# Fitting a minibinder to a helical face of maltokinase

How can a small protein cover an oily surface without stranding the charges set into it? This site on maltokinase consists mostly of helices, with valine, leucine and alanine side chains lying among aspartate and arginine. Burying the nonpolar groups is generally favorable, but a charged group that loses its water needs a new partner.

Target sequence: MPQPAVRDVAGMLRSFDYAGRSVDPRQPDWAVRCRAAYCSGYGEAAGRDPRTEPVLLRAYETDKAVYEVLYEARHRPEWLPVPMAAVRRLATADPAA

Starting minibinder, 84 residues: MEDEKEFFKNLIKRLKQLKIIKKDEIDIDEVIKLILFVIEIIAKIDFDREDKIEMLEYLVDAAEELDEEKSEKVKKKAEKLKNS

Computed backbone of the complex, before any changes:
């Protein structure tokens, strides 16, 4: 059944952070807006906004961000700031909300 | 609950692998903050006490492998949760 949706959403959120590296610096919240819009659109289509499961969503995104840190450090060190920014964001968020 | 336990054990294994990255290539302070956040998540999930203790000990080990001095606050947080 569609319970993998939260895992897939986490992956898509990571894609927005990577795409945001090439976005105009005068739009510093582009990835923030894209992540919010994706979750809202997903909620309209699937009947439930994935942000209503914030513990699991954040846990899945954290796992992917840590994987990206390991990958970029080994293969593309100049890209390492992208997953590290996600680590910083995830580390400072309220896990209950 | 078994799926969540397995997920967090795998996450902890991935966190421990960060030790292979050179310290000048990774922001250790932010990784320590992330470990503290994972501890908060585990505390809020209704895991058995022994499973919580096991995961907390693995997280302390992960932090120590990254930076022994900065891991002290991870150790203190884990000890408070083990004793509560």
């Amino acid at each position: 059944m569609p319970q993998p949706a939260v895992r897939d959403v986490a992956g898509m959120l990571r894609s927005f952070d990577y795409a945001g590296r090439s976005v105009d610096p005068r739009q510093p919240d582009w990835a923030v807006r894209c992540r919010a819009a994706y979750c809202s659109g997903y909620g309209e289509a699937a009947g439930r906004d994935p942000r209503t499961e914030p513990v699991l969503l954040r846990a899945y995104e954290t796992d992917k961000a840590v994987y990206e840190v390991l990958y970029e450090a080994r293969h593309r060190p100049e890209w390492l700031p992208v997953p590290m920014a996600a680590v910083r964001r995830l580390a400072t968020a309220d896990p209950a909300a | 609950m078994e799926d969540e336990k397995e997920f967090f054990k795998n996450l902890i294994k991935r966190l421990k692998q960060l030790k292979i990255i050179k310290k000048d290539e990774i922001d250790i302070d932010e990784v320590i903050k992330l470990i503290l956040f994972v501890i908060e998540i585990i505390a809020k999930i209704d895991f058995d006490r022994e499973d919580k203790i096991e995961m907390l000990e693995y997280l302390v080990d992960a932090a120590e492998e990254l930076d022994e001095e900065k891991s002290e606050k991870v150790k203190k947080k884990a000890e408070k949760l083990k004793n509560s």

All structures and effects on binding described here are computed rather than measured.

In the starting model, the binder's first helix runs along the target from Ala59 to Leu70, while its second reaches the target's Val87, Arg88, Leu90 and Ala91. Each round edits the running best, which is initially the starting design.

## Round 1

After Arg14Phe + Leu18Ala, does binding to the target go down?

Prediction: Yes, it goes down. Both positions lie in the binder's first helix, where Arg14 forms a salt bridge with target Asp63 and Leu18 covers target Val66, Val69 and Leu70. The variant cannot be placed reliably. Phenylalanine cannot pair with a charge and alanine covers less surface, so either edit could be responsible.

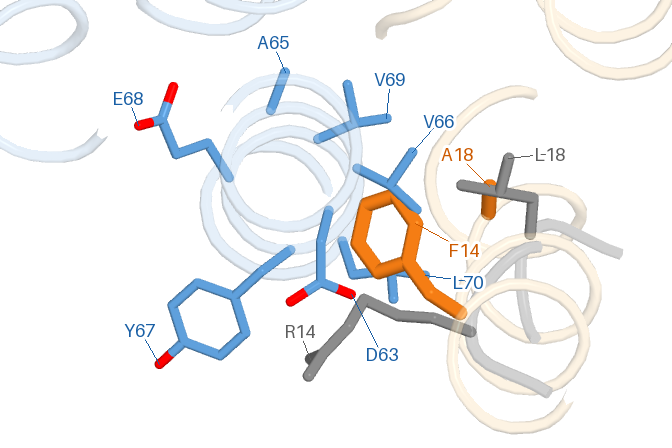
Arg14Phe + Leu18Ala is overlaid on the earlier pose, with old side chains gray, new ones orange and target residues, including Asp63, Val66 and Leu70, blue. Throughout, dashed lines are the polar contacts of just the one model drawn; a bond that most other predictions lack is treated as absent in the text.

## Round 2

If Leu11Asn is made, does binding suffer?

Prediction: Yes, binding is expected to suffer. Leu11, in the binder's first helix, rests against target Thr62 and Asp63, and with asparagine there the binding position becomes uncertain. Despite its polar neighbors, this spot seems to suit leucine, perhaps because an amide gives up water without finding good hydrogen bonds.

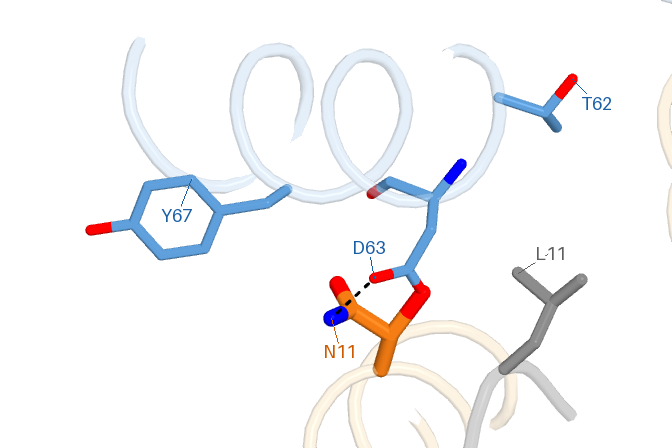
Leu11Asn is shown with target Thr62, Asp63 and Tyr67.

## Round 3

With Ile26Thr + Glu30Lys, does the binder attach better than before?

Prediction: No, it attaches less well. The binder's loop residue Ile26 only grazes target Val69 and Met84, while Glu30 in its second helix makes a salt bridge with target Arg88. Lysine would set like charges side by side, a plausible cost. However, the variant has no dependable pose, and the more polar loop may also matter.

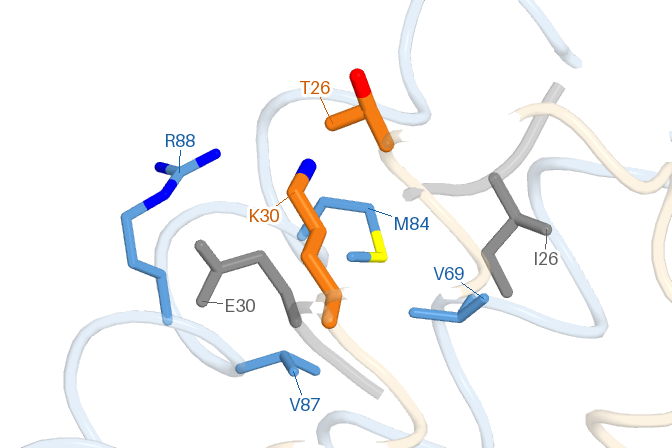
Ile26Thr + Glu30Lys is laid onto the earlier pose beside target Val69, Met84 and Arg88.

## Round 4

Does binding fall after Ile21Trp + Leu34Val?

Prediction: Yes, modelled binding falls. Ile21, in the binder's loop, meets target Leu70 and Ala73, and Leu34, in its second helix, nestles among target Thr62, Val87, Leu90 and Ala91. Tryptophan may be too bulky or valine too short, though no trustworthy arrangement emerges to distinguish these possibilities.

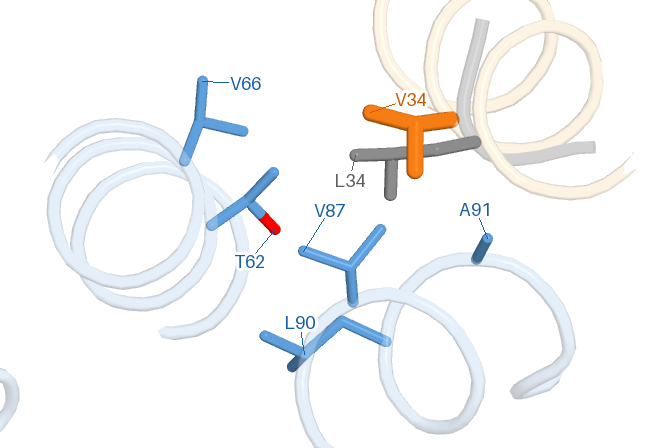
Leu34Val appears among target Thr62, Val87, Leu90 and Ala91.

## Round 5

Would Leu11Ile + Leu34Ile hurt binding?

Prediction: Yes, binding would suffer. Both binder leucines touch target Thr62, from different helices. Isoleucine keeps their size and oiliness but branches closer to the backbone, which suggests that shape matters at one or both positions. Where the new side chains would sit remains unresolved.

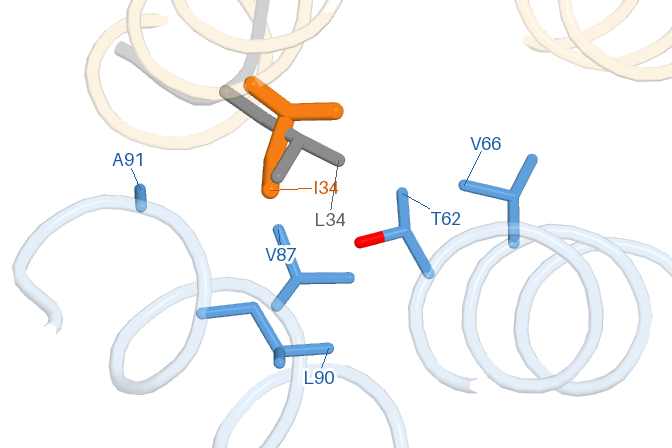
Leu34Ile is drawn with target Thr62, Val66, Val87 and Leu90.

## Round 6

After Ile41Met, does the binder attach better?

Prediction: Yes, it attaches far better. Ile41, in the binder's second helix, only brushes target Val55 and Pro95, whereas methionine settles against target Val55 and Ala59. Its longer, flexible, unbranched chain probably reaches nonpolar surface that isoleucine cannot. Elsewhere, binder Arg14 gains contact with target Leu70. The edit is carried forward in the new running best.

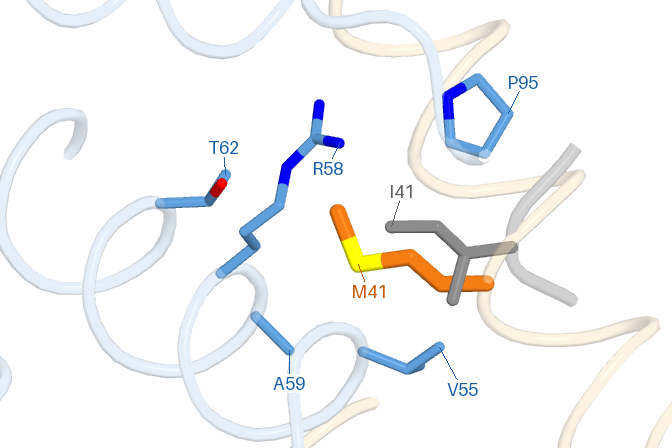
Ile41Met is shown beside target Val55, Arg58, Ala59 and Pro95.

## Round 7

Following Leu11Gln + Phe37Ile, does binding weaken?

Prediction: Yes, it is computed to weaken greatly. In the running best, binder Leu11 lies against target Asp63, and Phe37 of the second helix against target Arg58. The variant finds no convincing placement. A polar amide at position 11 echoes round 2, although losing the aromatic ring could contribute.

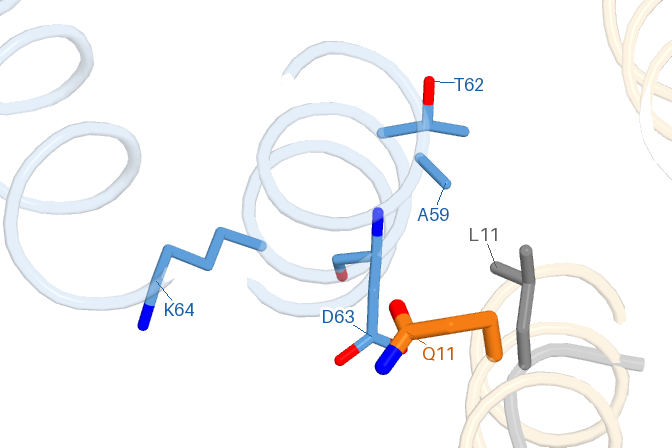
Leu11Gln is superimposed on the earlier pose near target Ala59, Thr62 and Asp63.

## Round 8

If Leu15Asn + Leu34Phe is made, does binding suffer?

Prediction: Yes, it suffers severely. Leu15, in the binder's first helix, covers target Val66, which offers asparagine no side-chain hydrogen bond. At binder position 34, a rigid ring may crowd the space between target Thr62 and Leu90. Both explanations are tentative, since the variant's pose is uncertain.

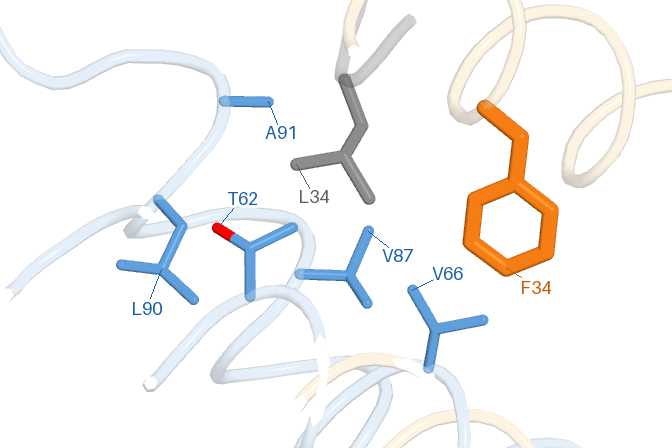
Leu34Phe is overlaid on the earlier pose among target Thr62, Val87, Leu90 and Ala91.

## Round 9

Does Ile26Leu + Lys44Ile make the binder attach more firmly?

Prediction: No, it attaches far less firmly. Binder Ile26 sits against target Met84 in the running best, but leucine only skims it. In the second helix, Lys44 lightly touches target Val55 and Pro95, and isoleucine keeps just the faint Val55 contact. Binder Arg14 also loses target Val66 and Leu70, so the pair may shift how the binder sits.

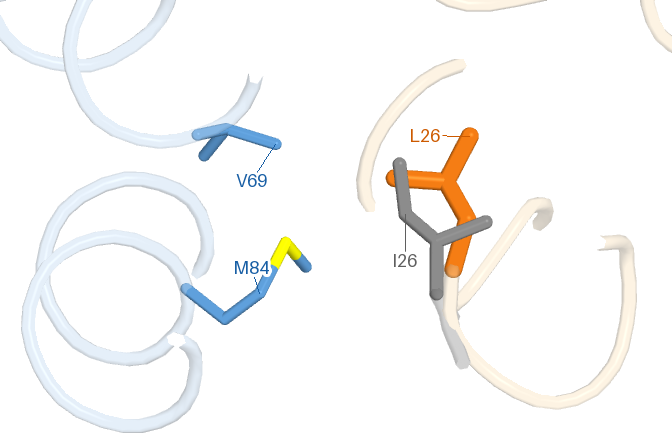
Ile26Leu is shown with target Val69 and Met84.

## Round 10

After Phe8Leu + Leu11Glu, does binding go down?

Prediction: Yes, predicted binding drops sharply. Phe8, in the binder's first helix, covers target Ala59, and Leu11 adjoins target Asp63. The new contacts cannot be established, but glutamate would probably bring a negative charge next to that aspartate. The smaller side chain at position 8 may add to the loss.

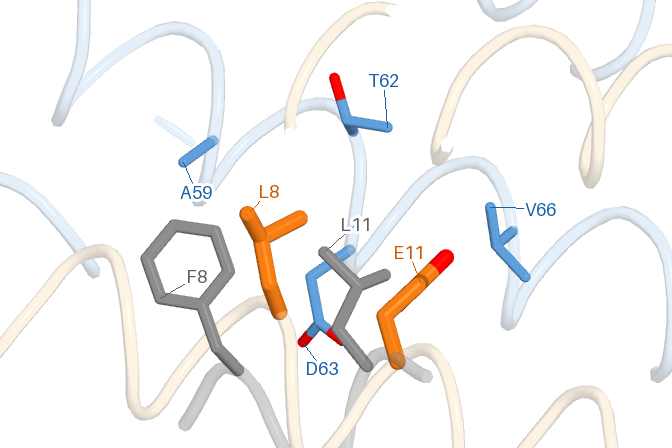
Phe8Leu + Leu11Glu appears with target Ala59, Thr62, Asp63 and Val66.

## Round 11

Would binding suffer with Glu25Tyr?

Prediction: Yes, it would suffer greatly. Glu25, in the binder's loop, scarcely reaches target Leu80, while tyrosine lies against both Pro77 and Leu80 of the target. Meanwhile, binder Arg14 loses contact with target Val66. These changes do not readily explain so large a decline, and added local contact evidently need not improve a design.

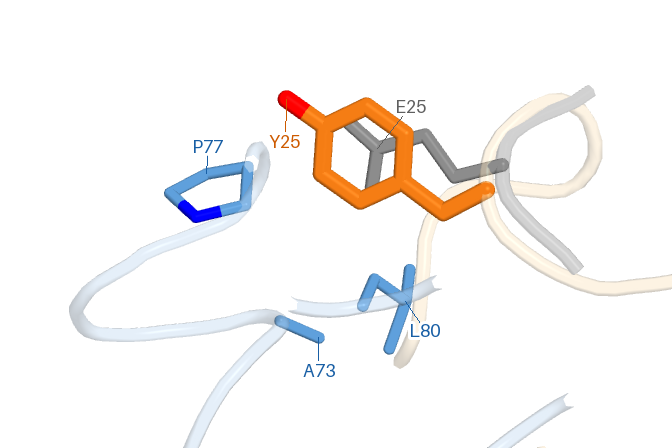
Glu25Tyr is drawn near target Ala73, Pro77 and Leu80.

## Round 12

With Leu15Ala + Glu25Met, does the binder hold the target better?

Prediction: No, its expected hold is far weaker. Alanine probably leaves exposed the part of target Val66 that binder Leu15 covers, and methionine, like tyrosine, removes the loop's charge near target Leu80. With both edits made together and no reliable pose, their effects cannot be separated.

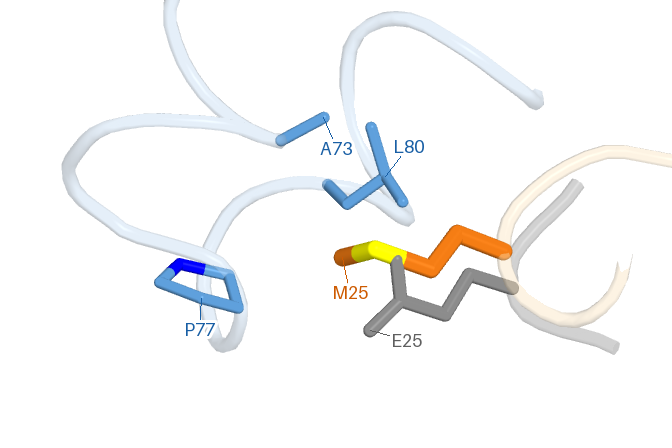
Glu25Met is shown alongside target Ala73, Pro77 and Leu80.

## Round 13

Does binding decline after Arg14Val?

Prediction: Yes, it declines steeply. Binder Arg14 pairs its charge with target Asp63 and stretches across target Val66, Tyr67 and Leu70. The valine variant has no clear docking position. Short and uncharged, valine probably gives up both the salt bridge and much of that coverage.

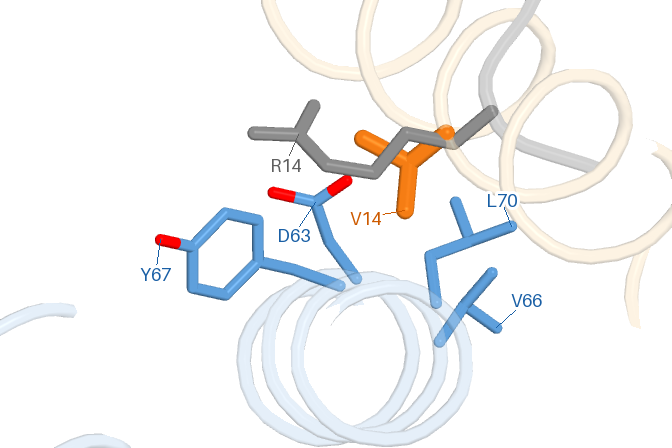
Arg14Val is laid onto the earlier pose with target Asp63, Val66, Tyr67 and Leu70.

## Round 14

If Phe7Leu + Asn10Ser is made, does binding suffer?

Prediction: No, binding actually improves. In the binder's first helix, Leu7 keeps phenylalanine's contacts with target Ala59, Tyr60 and Asp63. Asn10 has no steady partner, but Ser10 forms a hydrogen bond to target Asp63. Binder Leu11 gains a backbone hydrogen bond with the same residue, and binder Lys44 now meets target Pro95.

Better polar pairing around the aspartate may explain the gain, though neither edit is tested alone. Both join the running best.

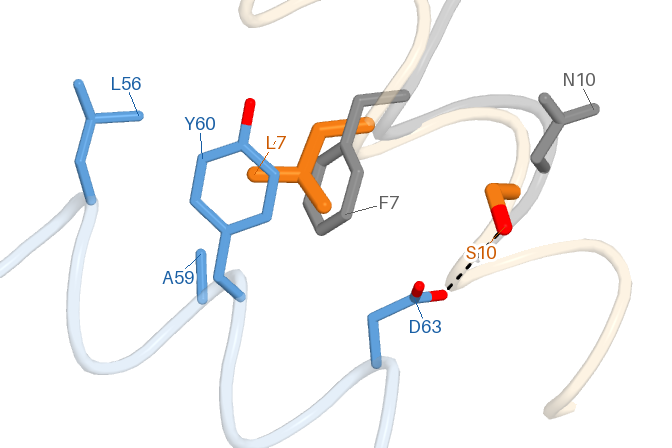
Phe7Leu + Asn10Ser appears beside target Leu56, Ala59, Tyr60 and Asp63.

## Round 15

After Leu7Phe + Glu30Gln, does the binder attach better than before?

Prediction: No, it attaches less well. The restored phenylalanine touches the same target residues as leucine, and Gln30 still meets target Arg88, though without a negative charge. Binder Ser10 and Leu11 lose their hydrogen bonds with target Asp63, as does binder Glu4 with target Gln3. Perhaps the smaller leucine lets the first helix sit where these bonds can form, but the glutamine may share the blame.

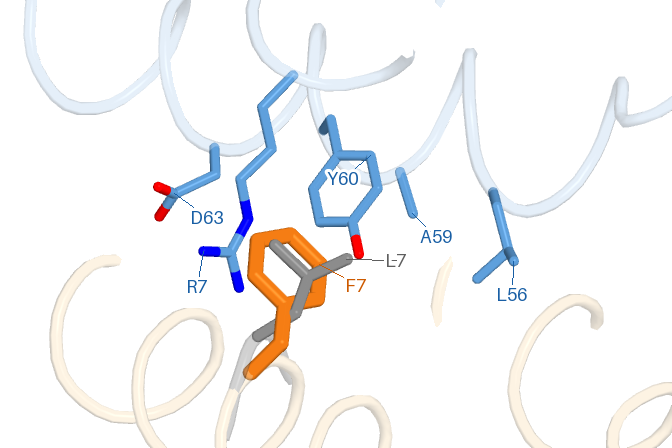
Leu7Phe is shown with target Leu56, Ala59, Tyr60 and Asp63.

## Round 16

Does Leu7Val + Leu34Arg lower binding?

Prediction: Yes, computed binding is much lower. Arginine would put a long, charged chain where binder Leu34 fits among target Thr62, Val87, Leu90 and Ala91, none of which can balance the charge. Valine may also fall short of binder Leu7's reach toward target Tyr60. The modelled placement is too uncertain to confirm either idea.

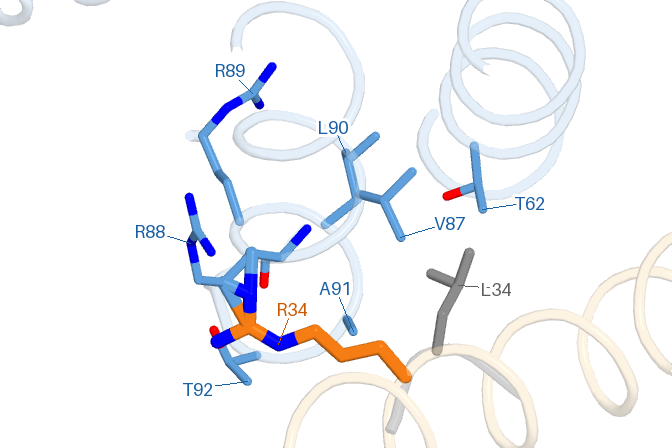
Leu34Arg is drawn among target Thr62, Val87, Arg88, Leu90 and Ala91.

## Round 17

Would Phe37Asn + Lys44Tyr make binding suffer?

Prediction: No, binding would improve. In the running best, binder Phe37 spreads over target Arg58, Ala91, Thr92, Ala93 and Pro95. Asparagine covers less, retaining Ala91, but forms a hydrogen bond to the backbone of target Ala93. That residue lies in a loop, where backbone groups are often free to pair with an amide.

Binder Tyr44 keeps lysine's contact with target Val55 but not Pro95, and binder Arg14 gains a hydrogen bond to the backbone of target Asp63. The new bonds may outweigh the lost coverage. Credit belongs to the pair, and both edits are carried forward.

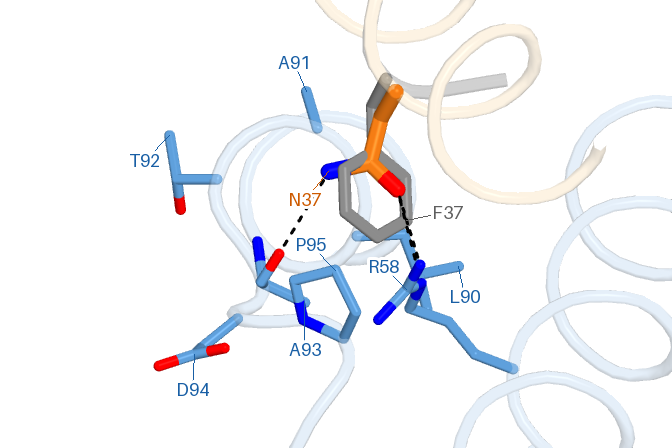
Phe37Asn is shown near target Arg58, Ala91, Ala93 and Pro95.

## Round 18

With Asp3Gln + Leu11Tyr, does the binder attach better?

Prediction: No, it attaches far less well. Position 3, early in the binder's first helix, trades target Gln3 for target Met1 and Pro4. Tyr11 keeps target Thr62 and the backbone hydrogen bond with Asp63, but leans on Val66 in place of Asp63. Binder Glu4 loses contact with target Gln3, and binder Arg14 loses its bond to the Asp63 backbone. The larger ring may nudge the helix aside, although either edit could contribute.

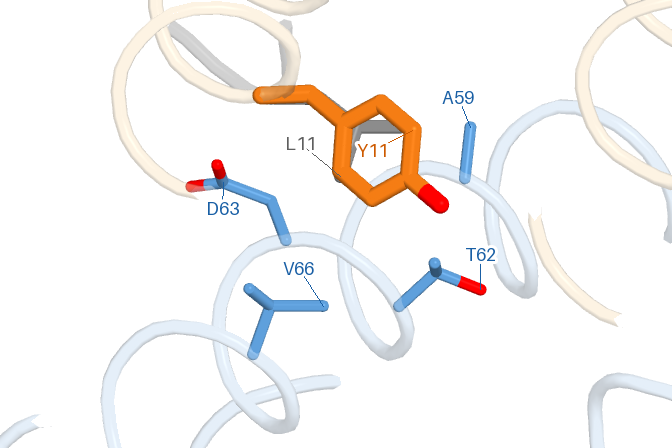
Leu11Tyr appears with target Ala59, Thr62, Asp63 and Val66.

## The resulting design

The overall best comes from round 17 and carries Phe7Leu + Asn10Ser + Phe37Asn + Ile41Met + Lys44Tyr. It is predicted to bind far better than the starting design, with a confidently modelled interface.

Final sequence: MEDEKELFKSLIKRLKQLKIIKKDEIDIDEVIKLILNVIEMIAYIDFDREDKIEMLEYLVDAAEELDEEKSEKVKKKAEKLKNS

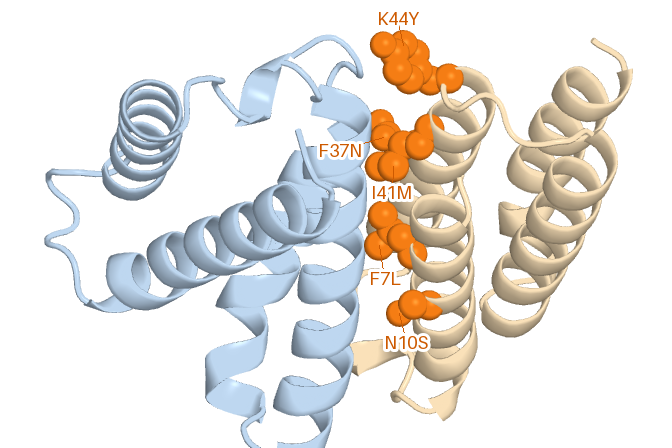
The whole final complex shows the target in pale blue and the binder in pale orange, with side chains that differ from the start as orange spheres.

## What this target wants

The predictions favor well-fitted nonpolar side chains around a polar center at target Asp63. Binder Arg14 supplies a salt bridge there, Ser10 a hydrogen bond, and Leu7 and Leu11 close nonpolar contact. Binder Leu15, Leu18 and Ile21 cover the oily stretch from target Val66 to Ala73, while binder Ile26 meets target Met84.

On the binder's second helix, they favor leucine at 34 and flexible methionine at 41, the only gain traced to a single edit. Glu30 stays opposite target Arg88. Binder Asn37, bonded to the target's loop backbone, and Tyr44, beside target Val55, are favored as a pair.

Single edits argue against asparagine at binder position 11, valine at 14 and tyrosine at 25. Paired edits warn, less directly, against other replacements for Leu11, small or polar residues at 15, removing the negative charge at 30, and changing the shape or charge of Leu34.